# Mutating an antibody Fv against an Anaerovibrio cation transporter

The target was a cation transporter from Anaerovibrio.

Target sequence: MKKNIKLDGLDCAVCAGKMEDGISKLEGVKSCKISYMSQRMIIDVEDGSYDTVMKSAKKIIHDLEPDVIING

Starting Fv, numbered sequentially along each chain: VH: QVQLVESGGGVVQPGRSLRLSCAASGFTFSDYDMHWVRQTPDRGLEWVAIINFDGSRKFYADSVKGRFTISRDNYKNTLYLQMNSLRAEDTAVYFCARVLEPFSSLEIMNYWGQGTLVTVSS VL: DIQMTQSPSTLSASVGDRVTITCRASQSIDNFLAWYQQKPGKAPKLLIYKASTLQTGVPSRFSGSGSGTEFTLTISGLQPDDFVTYYCLQFARGYTFGQGTKVEIK

Backbone model:
């Protein structure tokens, strides 16, 4: 299941890369890409894992950039 | 099969304007962020500008900010650079380039055109 | 602004040699560094990104290392086609190329 999620206020390219790396390692994540230029996360998760993955992904994002608004 | 072809270069006087075009083919143009990069023999490579996939975000090098405008037409698969108030130091070969991946932290140039020469001289 | 200082400007070597090119960043760029190769009259070609990741189709004799402010490109066993110019690029904060290193045949 692939989702395109807007990340408002993403202002750190290095942070985007660290988010991408951390989220890609989560169990149930097939792939994760985060673009500072697009203000988007494209995440592909195993079926039935979305809610668990997104809870963990939101924590990773907010630990790196507390002010990012996650619209998904 | 990714192809980028720049055009619109030429000789112009200082203070004048020029518009460069970059025709894209062999990929879904509207998925990719795009760059302009210029090069001279004595200064080497210099990044000029980036535009995101839908054209809503644009960033410029300080040396061109306020004078150059990057834009795109996703219907025509074409990237543009409008260059106003040209100076002698803007003389360079101008390349367009596509980023490595769509929607990625890797906002670096991977596929490049052949370049178009802009000469600004009296 | 992040400045990139690339050294040496020119490097003389022979086919088969191992050579190292260095880039220093004026402030930490983590691993947000890329290496490009450019043959005369051609556009640059991406060799390495994220400091050490080899781009698809690039020969394994090319390798990159470093993080923070110091980075190296190593070419182990120079081939005739490698006697060209190399550039580093930081992409952590804006985009800044190094000045380039021309590798010349001795």
């Amino acid at each position: 299941m692939k989702k395109n999620i807007k990340l408002d206020g993403l202002d750190c390219a290095v942070c985007a890369g660290k988010m991408e790396d951390g989220i890609s390692k989560l169990e149930g994540v097939k792939s994760c890409k985060i673009s500072y230029m697009s203000q988007r996360m494209i995440i592909d998760v195993e079926d039935g894992s979305y809610d668990t993955v997104m809870k963990s992904a939101k924590k990773i994002i907010h630990d790196l950039e507390p002010d990012v608004i996650i619209n998904g | 099969q990714v192809q980028l072809v720049e055009s619109g270069g030429g000789v112009v006087q200082p203070g004048r304007s020029l518009r460069l075009s970059c025709a894209a083919s062999g990929f879904t143009f509207s998925d990719y962020d795009m760059h302009w990069v210029r090069q001279t023999p004595d200064r080497g490579l210099e990044w000029v500008a980036i535009i995101n996939f839908d054209g809503s975000r644009k960033f410029y090098a300080d040396s061109v900010k306020g004078r150059f405008t990057i834009s795109r037409d996703n219907y025509k698969n074409t990237l543009y650079l409008q260059m106003n108030s040209l100076r002698a130091e803007d003389t360079a070969v101008y390349f367009c380039a596509r980023v490595l991946e769509p929607f990625s932290s890797l906002e670096i140039m991977n596929y490049w055109g052949q370049g178009t020469l802009v000469t600004v001289s009296s | 602004d992040i400045q990139m200082t690339q050294s040496p400007s020119t490097l003389s070597a022979s086919v088969g040699d191992r050579v190292t090119i260095t880039c220093r960043a004026s402030q930490s760029i983590d691993n947000f560094l890329a290496w490009y190769q450019q043959k005369p009259g051609k556009a640059p070609k991406l060799l390495i990104y994220k400091a050490s990741t080899l781009q698809t189709g690039v020969p394994s004799r090319f390798s990159g290392s470093g993080s923070g402010t110091e980075f190296t490109l190593t070419i182990s066993g120079l081939q005739p086609d490698d006697f060209v110019t190399y550039y580093c690029l930081q992409f952590a904060r804006g985009y800044t190329f190094g000045q380039g290193t021309k590798v010349e045949i001795k």

Every structure and outcome here reflects a computer prediction rather than a lab measurement.

## Light-chain G94L

The light-chain G94L mutation boosted predicted affinity for the target. The CDR-L3 glycine had made no lasting contact, while leucine just reached target M37. Heavy-chain E107 also gained hydrogen bonds to the backbone of target Y36 and M37, although light-chain D30 lost its salt bridge to target K18. A hydrophobic neighbor may have helped seat the methionine. This design became the current lead.

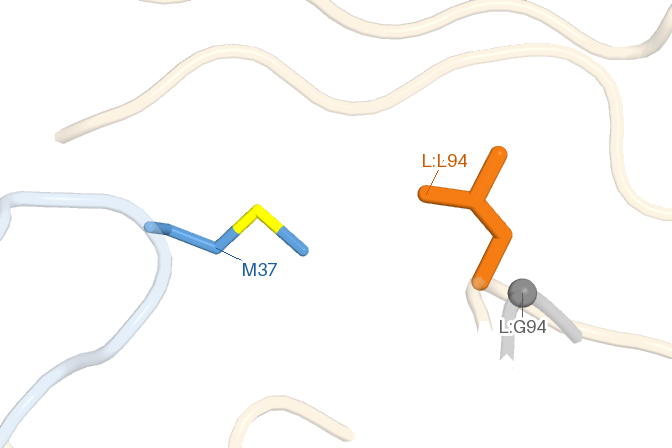
Light-chain G94L beside target M37, with the old side chain gray, the new one orange and the target blue. These views use one predicted model apiece and draw its polar contacts as dashes; some don't hold up in repeat predictions, and the text doesn't count them.

## Heavy-chain F53T/S104Q

With heavy-chain F53T/S104Q, the Fv was predicted to bind less tightly than the current lead. Threonine only grazed target S38, where phenylalanine had rested. In CDR-H3, glutamine traded serine's packing against target K33 for several glancing contacts. Heavy-chain E107 also lost its new backbone bonds, suggesting a looser fit.

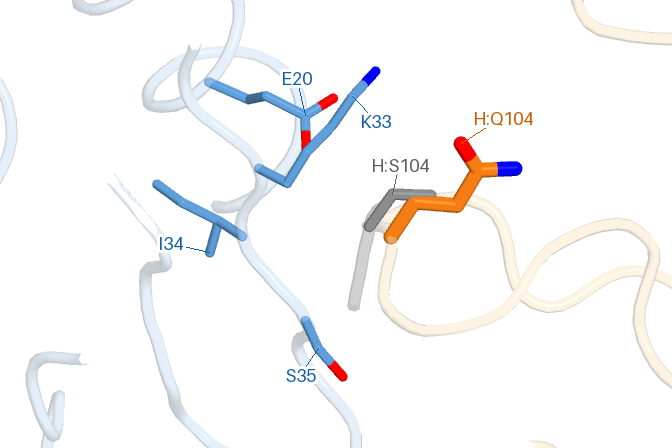
Heavy-chain S104Q with target E20, K33, I34 and S35.

## Heavy-chain F53I

Set against the current lead, heavy-chain F53I was about equal in modelled binding. Isoleucine only brushed target S38 and heavy-chain E107 lost its backbone bonds, but heavy-chain R57 and F103 gained packing that may have compensated. The mutation was not kept.

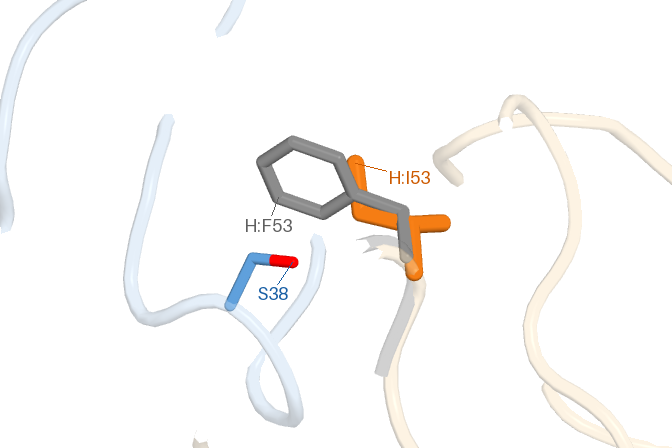
Heavy-chain F53I with target S38.

## Heavy-chain P102A/light-chain I29V

Heavy-chain P102A/light-chain I29V left predicted affinity essentially intact. Before and after, these positions only skimmed target K33 and V14, respectively, which may explain why smaller side chains were tolerated. Neither mutation was carried forward.

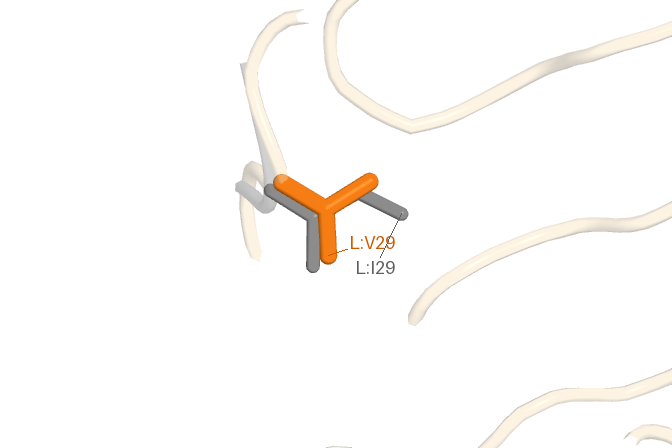
Light-chain I29V, with no target residue near enough to draw.

## Heavy-chain S105D

With heavy-chain S105D, the Fv was expected to bind far less tightly. This CDR-H3 serine had hydrogen-bonded to target E20 and paired backbone to backbone with target I34. The mutant could not be placed reliably on the target, but repulsion between aspartate and that glutamate is a plausible cause.

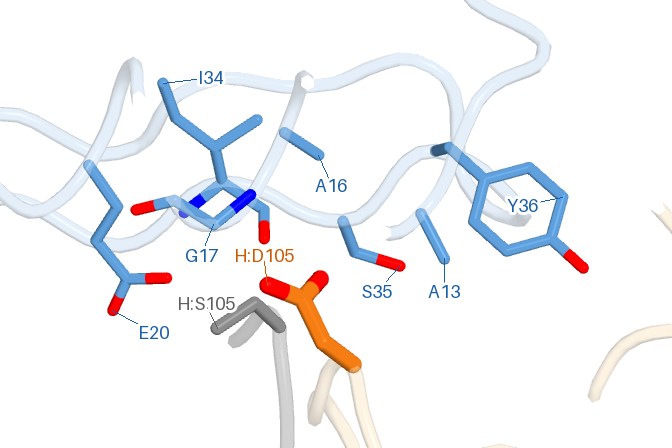
Heavy-chain S105D with nearby target residues, including A16, E20 and I34.

## Heavy-chain F103T/light-chain F32Y

Compared with the current lead, heavy-chain F103T/light-chain F32Y showed inferior computed binding. Heavy-chain F103 had leaned on target I42; threonine also reached target K33 through S35 and hydrogen-bonded to target R40. The tyrosine added a bond to the backbone of target A13. However, heavy-chain E107 lost its bonds to target Y36 and M37, possibly outweighing those gains.

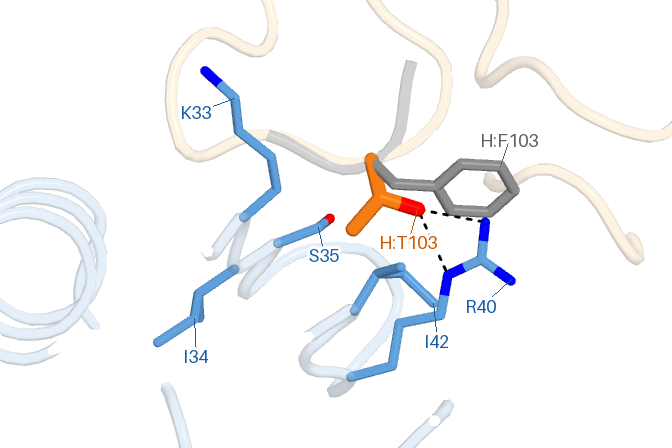
Heavy-chain F103T with target K33, I34, S35, R40 and I42.

## Heavy-chain N52H/light-chain F91Y

Heavy-chain N52H/light-chain F91Y severely compromised predicted affinity. The CDR-H2 asparagine had sat against target M37, while the CDR-L3 phenylalanine had hardly reached target A13. Histidine may have crowded the methionine, but no dependable bound structure emerged, and either mutation could have been responsible.

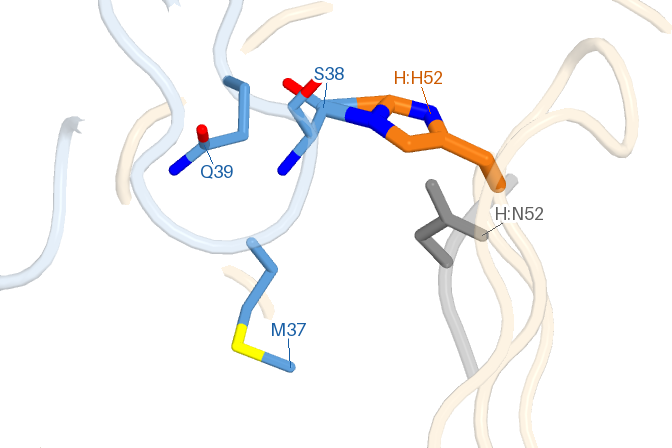
Heavy-chain N52H with target M37, S38 and Q39.

## Light-chain Y95R

With light-chain Y95R, the modelled Fv bound much less tightly. The CDR-L3 tyrosine had pressed against target M37, whereas arginine found no stable contact. Aromatic rings suit methionine's nonpolar, sulfur-containing side chain, and a flexible, charged residue was probably a poor substitute.

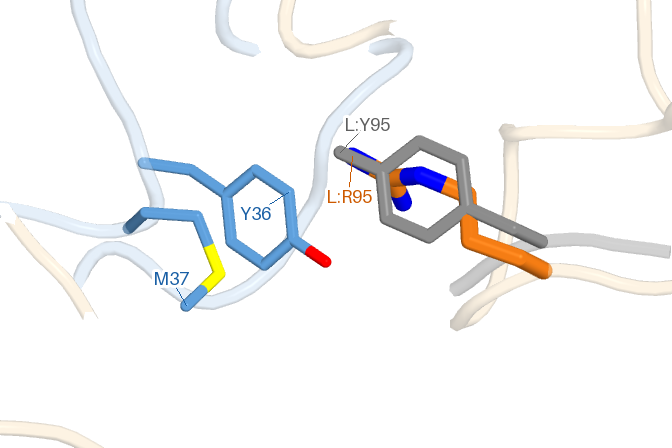
Light-chain Y95R with target Y36 and M37.

## Heavy-chain F53L/R57L

Against the current lead, heavy-chain F53L/R57L was far inferior in predicted binding. Leucine 53 made little contact with target S38. Leucine 57 lay against target M37 and Q39 but could not reproduce arginine's hydrogen bond to the M37 backbone. Since isoleucine had been tolerated at 53, losing the arginine seems the likelier cause.

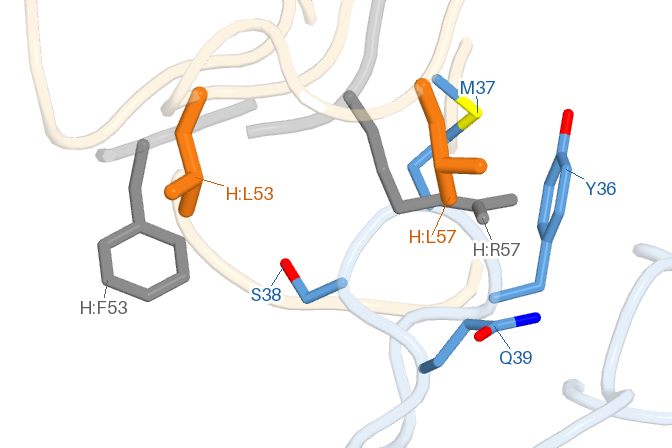
Heavy-chain F53L/R57L with target Y36, M37, S38 and Q39.

## Heavy-chain E101W

The heavy-chain E101W mutation reduced computed affinity. This CDR-H3 glutamate had formed a salt bridge with target K33 in the starting design and remained just within reach in the current lead. Tryptophan made no consistent contact, and heavy-chain E107 lost its backbone bonds. A negative charge near the lysine may have helped even without close contact.

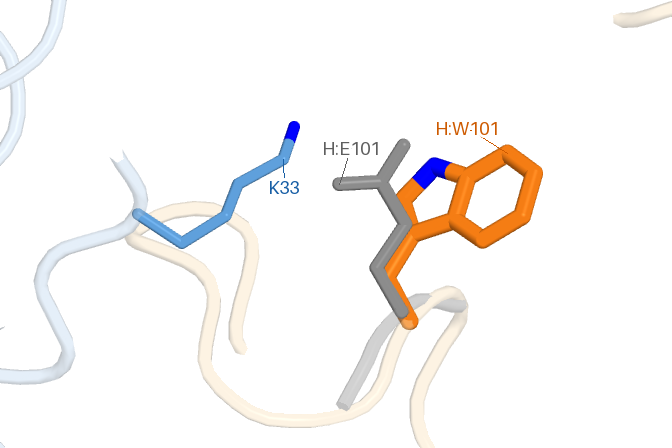
Heavy-chain E101W with target K33.

## Heavy-chain F53G/R57S

With heavy-chain F53G/R57S, the Fv was predicted to bind far more weakly. Glycine gave up the contact with target S38. Serine kept a hydrogen bond to the target M37 backbone but lost arginine's packing against target Q39. That bond was apparently not enough once both CDR-H2 side chains had shrunk.

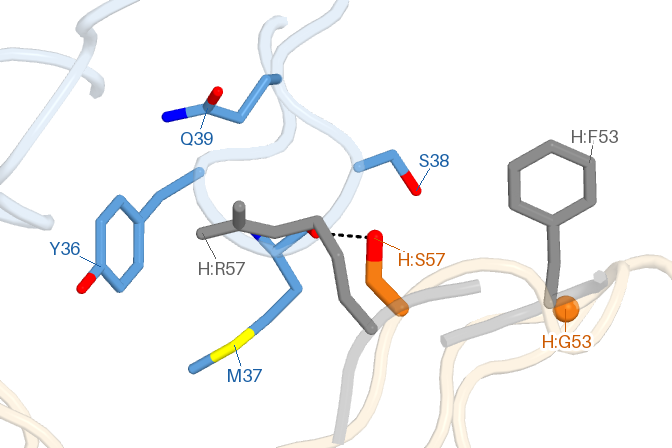
Heavy-chain F53G/R57S with target Y36, M37, S38 and Q39.

## Heavy-chain F59L/light-chain F32W

Set against the current lead, heavy-chain F59L/light-chain F32W had superior modelled binding. Leucine preserved the CDR-H2 contact with target M37. In CDR-L1, tryptophan covered target A13 and V14 as phenylalanine had, and extended to target G17. Glycine leaves a helix surface open, which may suit a broad ring, though neither mutation was tested alone. Heavy-chain S105 lost its bonds to target E20, yet both mutations joined light-chain G94L in the current lead.

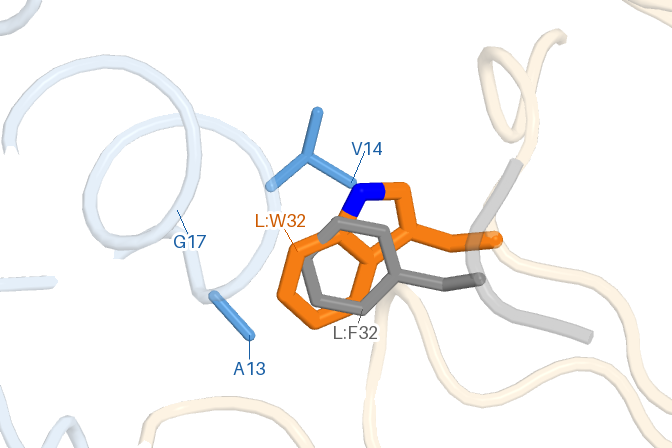
Light-chain F32W with target A13, V14 and G17.

## Heavy-chain R57D/F103Y

Heavy-chain R57D/F103Y sharply lowered predicted affinity. Arginine had hydrogen-bonded to the backbone of target Y36 and M37, while aspartate, short and unable to donate such bonds, scarcely met the target. Phenylalanine had spanned target K33 through S35, R40 and I42, but tyrosine retained only I42. Either loss could have mattered.

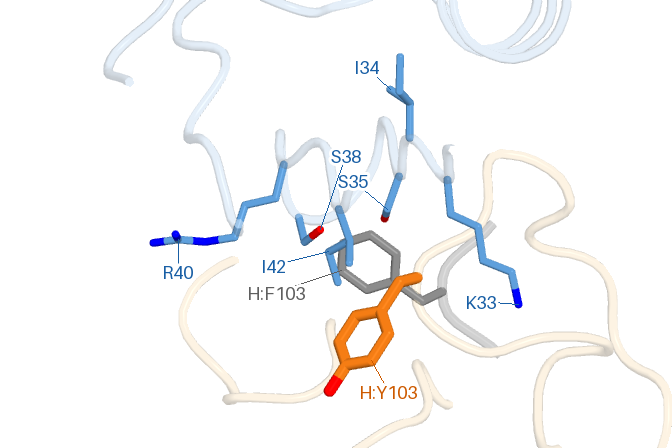
Heavy-chain F103Y with target K33, I34, S35, S38, R40 and I42.

## Heavy-chain N52E

With heavy-chain N52E, the Fv was expected to hold the target much less tightly. Glutamate rested against target M37 and S38 but lost asparagine's hydrogen bond to S38. A longer, charged side chain was probably costly to bury against this loop.

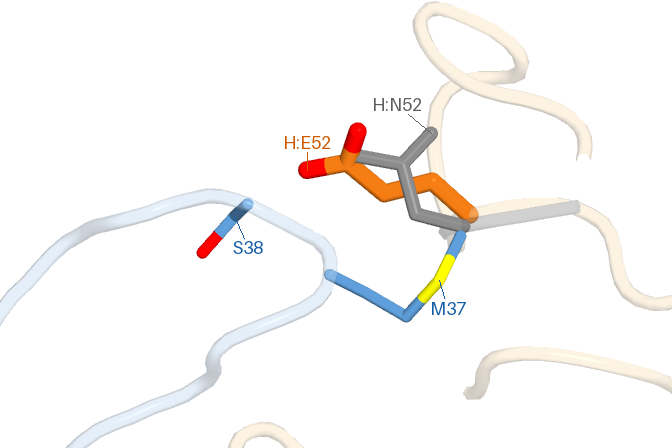
Heavy-chain N52E with target M37 and S38.

## Heavy-chain R57I/light-chain K50R

Next to the current lead, heavy-chain R57I/light-chain K50R was markedly inferior in computed binding. The CDR-L2 arginine preserved lysine's salt bridge with target D21. Isoleucine still touched target M37 but gave up the backbone hydrogen bonds and the contact with target Q39, again casting suspicion on the loss of heavy-chain R57.

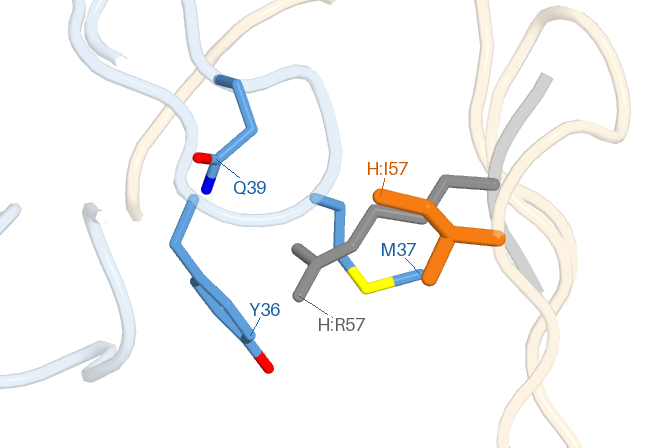
Heavy-chain R57I with target Y36, M37 and Q39.

## Heavy-chain S105K

The heavy-chain S105K mutation badly compromised predicted affinity. Lysine formed salt bridges with target E20 and D21, but serine's hydrogen bonds to the backbone of target I34 and Y36 disappeared. With both charges faring poorly here, the position seemed to need a small, neutral residue that lets CDR-H3 lie close to the target's strand.

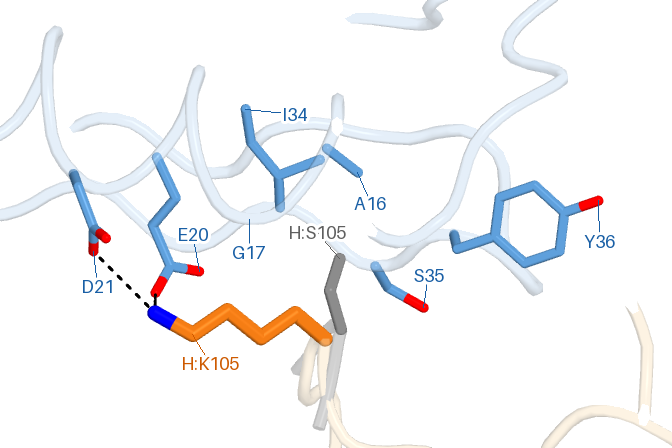
Heavy-chain S105K with nearby target residues, including E20, D21, I34 and Y36.

## Heavy-chain L59F/F103H

With heavy-chain L59F/F103H, the Fv was predicted to bind more tightly. Position 59 returned to phenylalanine, still against target M37, while histidine 103 kept only the packing against target I42. Heavy-chain F53 regained target S38, and heavy-chain R57 gained a hydrogen bond to target Q39 while losing one to target Y36. A smaller, more polar ring at 103 may suit its partly polar surroundings, but the contacts do not reveal which mutation helped. Both were kept.

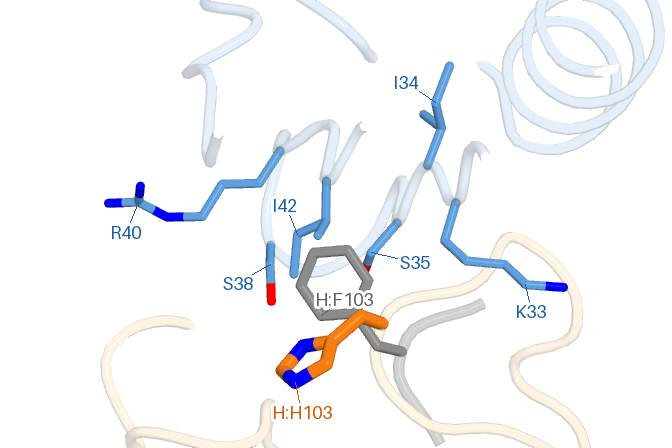
Heavy-chain F103H with target K33, I34, S35, S38, R40 and I42.

## Light-chain G94L/F32W with heavy-chain F103H

The best design overall carried light-chain G94L/F32W and heavy-chain F103H. Its predicted binding was far better than the starting Fv's, and its interface was modelled with confidence.

Final sequence: VH: QVQLVESGGGVVQPGRSLRLSCAASGFTFSDYDMHWVRQTPDRGLEWVAIINFDGSRKFYADSVKGRFTISRDNYKNTLYLQMNSLRAEDTAVYFCARVLEPHSSLEIMNYWGQGTLVTVSS VL: DIQMTQSPSTLSASVGDRVTITCRASQSIDNWLAWYQQKPGKAPKLLIYKASTLQTGVPSRFSGSGSGTEFTLTISGLQPDDFVTYYCLQFARLYTFGQGTKVEIK

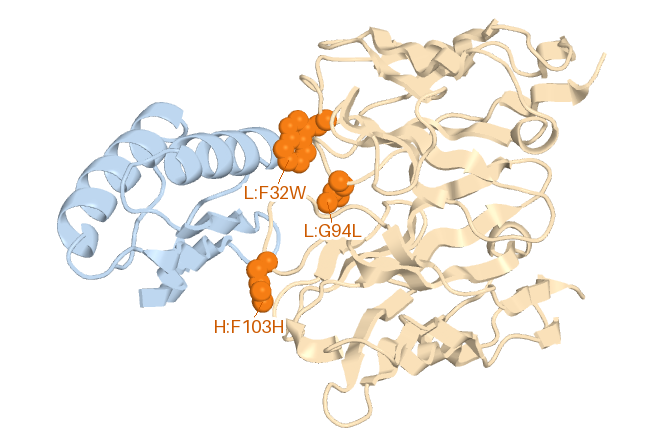
The final complex, with the target pale blue, the Fv pale orange and the side chains that differ from the start as orange spheres.

## What this target wants from a binder

The predictions favored a hydrophobic enclosure for target M37, built from heavy-chain I50 and F59 and light-chain Y95, with leucine preferred to glycine at light-chain 94. Polar groups secured the surrounding loop: heavy-chain N52 bonded to target S38, while heavy-chain R57 and E107 bonded to the target's backbone. Every design replacing heavy-chain R57 fared far worse, although each carried a second mutation.

Along the target's helix, the favored design placed light-chain W32 over target A13, V14 and G17, with light-chain D30 and K50 meeting the opposite charges of target K18 and D21. Along the strands, it kept a small serine at heavy-chain 105, an acidic heavy-chain E101 near target K33, and heavy-chain H103 against target I42. The tryptophan and histidine each arrived in a pair, so their individual contributions remained uncertain.

The predictions argued against either charge at heavy-chain 105, glutamate at heavy-chain 52, tryptophan at heavy-chain 101 and arginine at light-chain 95. Even new salt bridges did not rescue a design that gave up close backbone pairing with the target.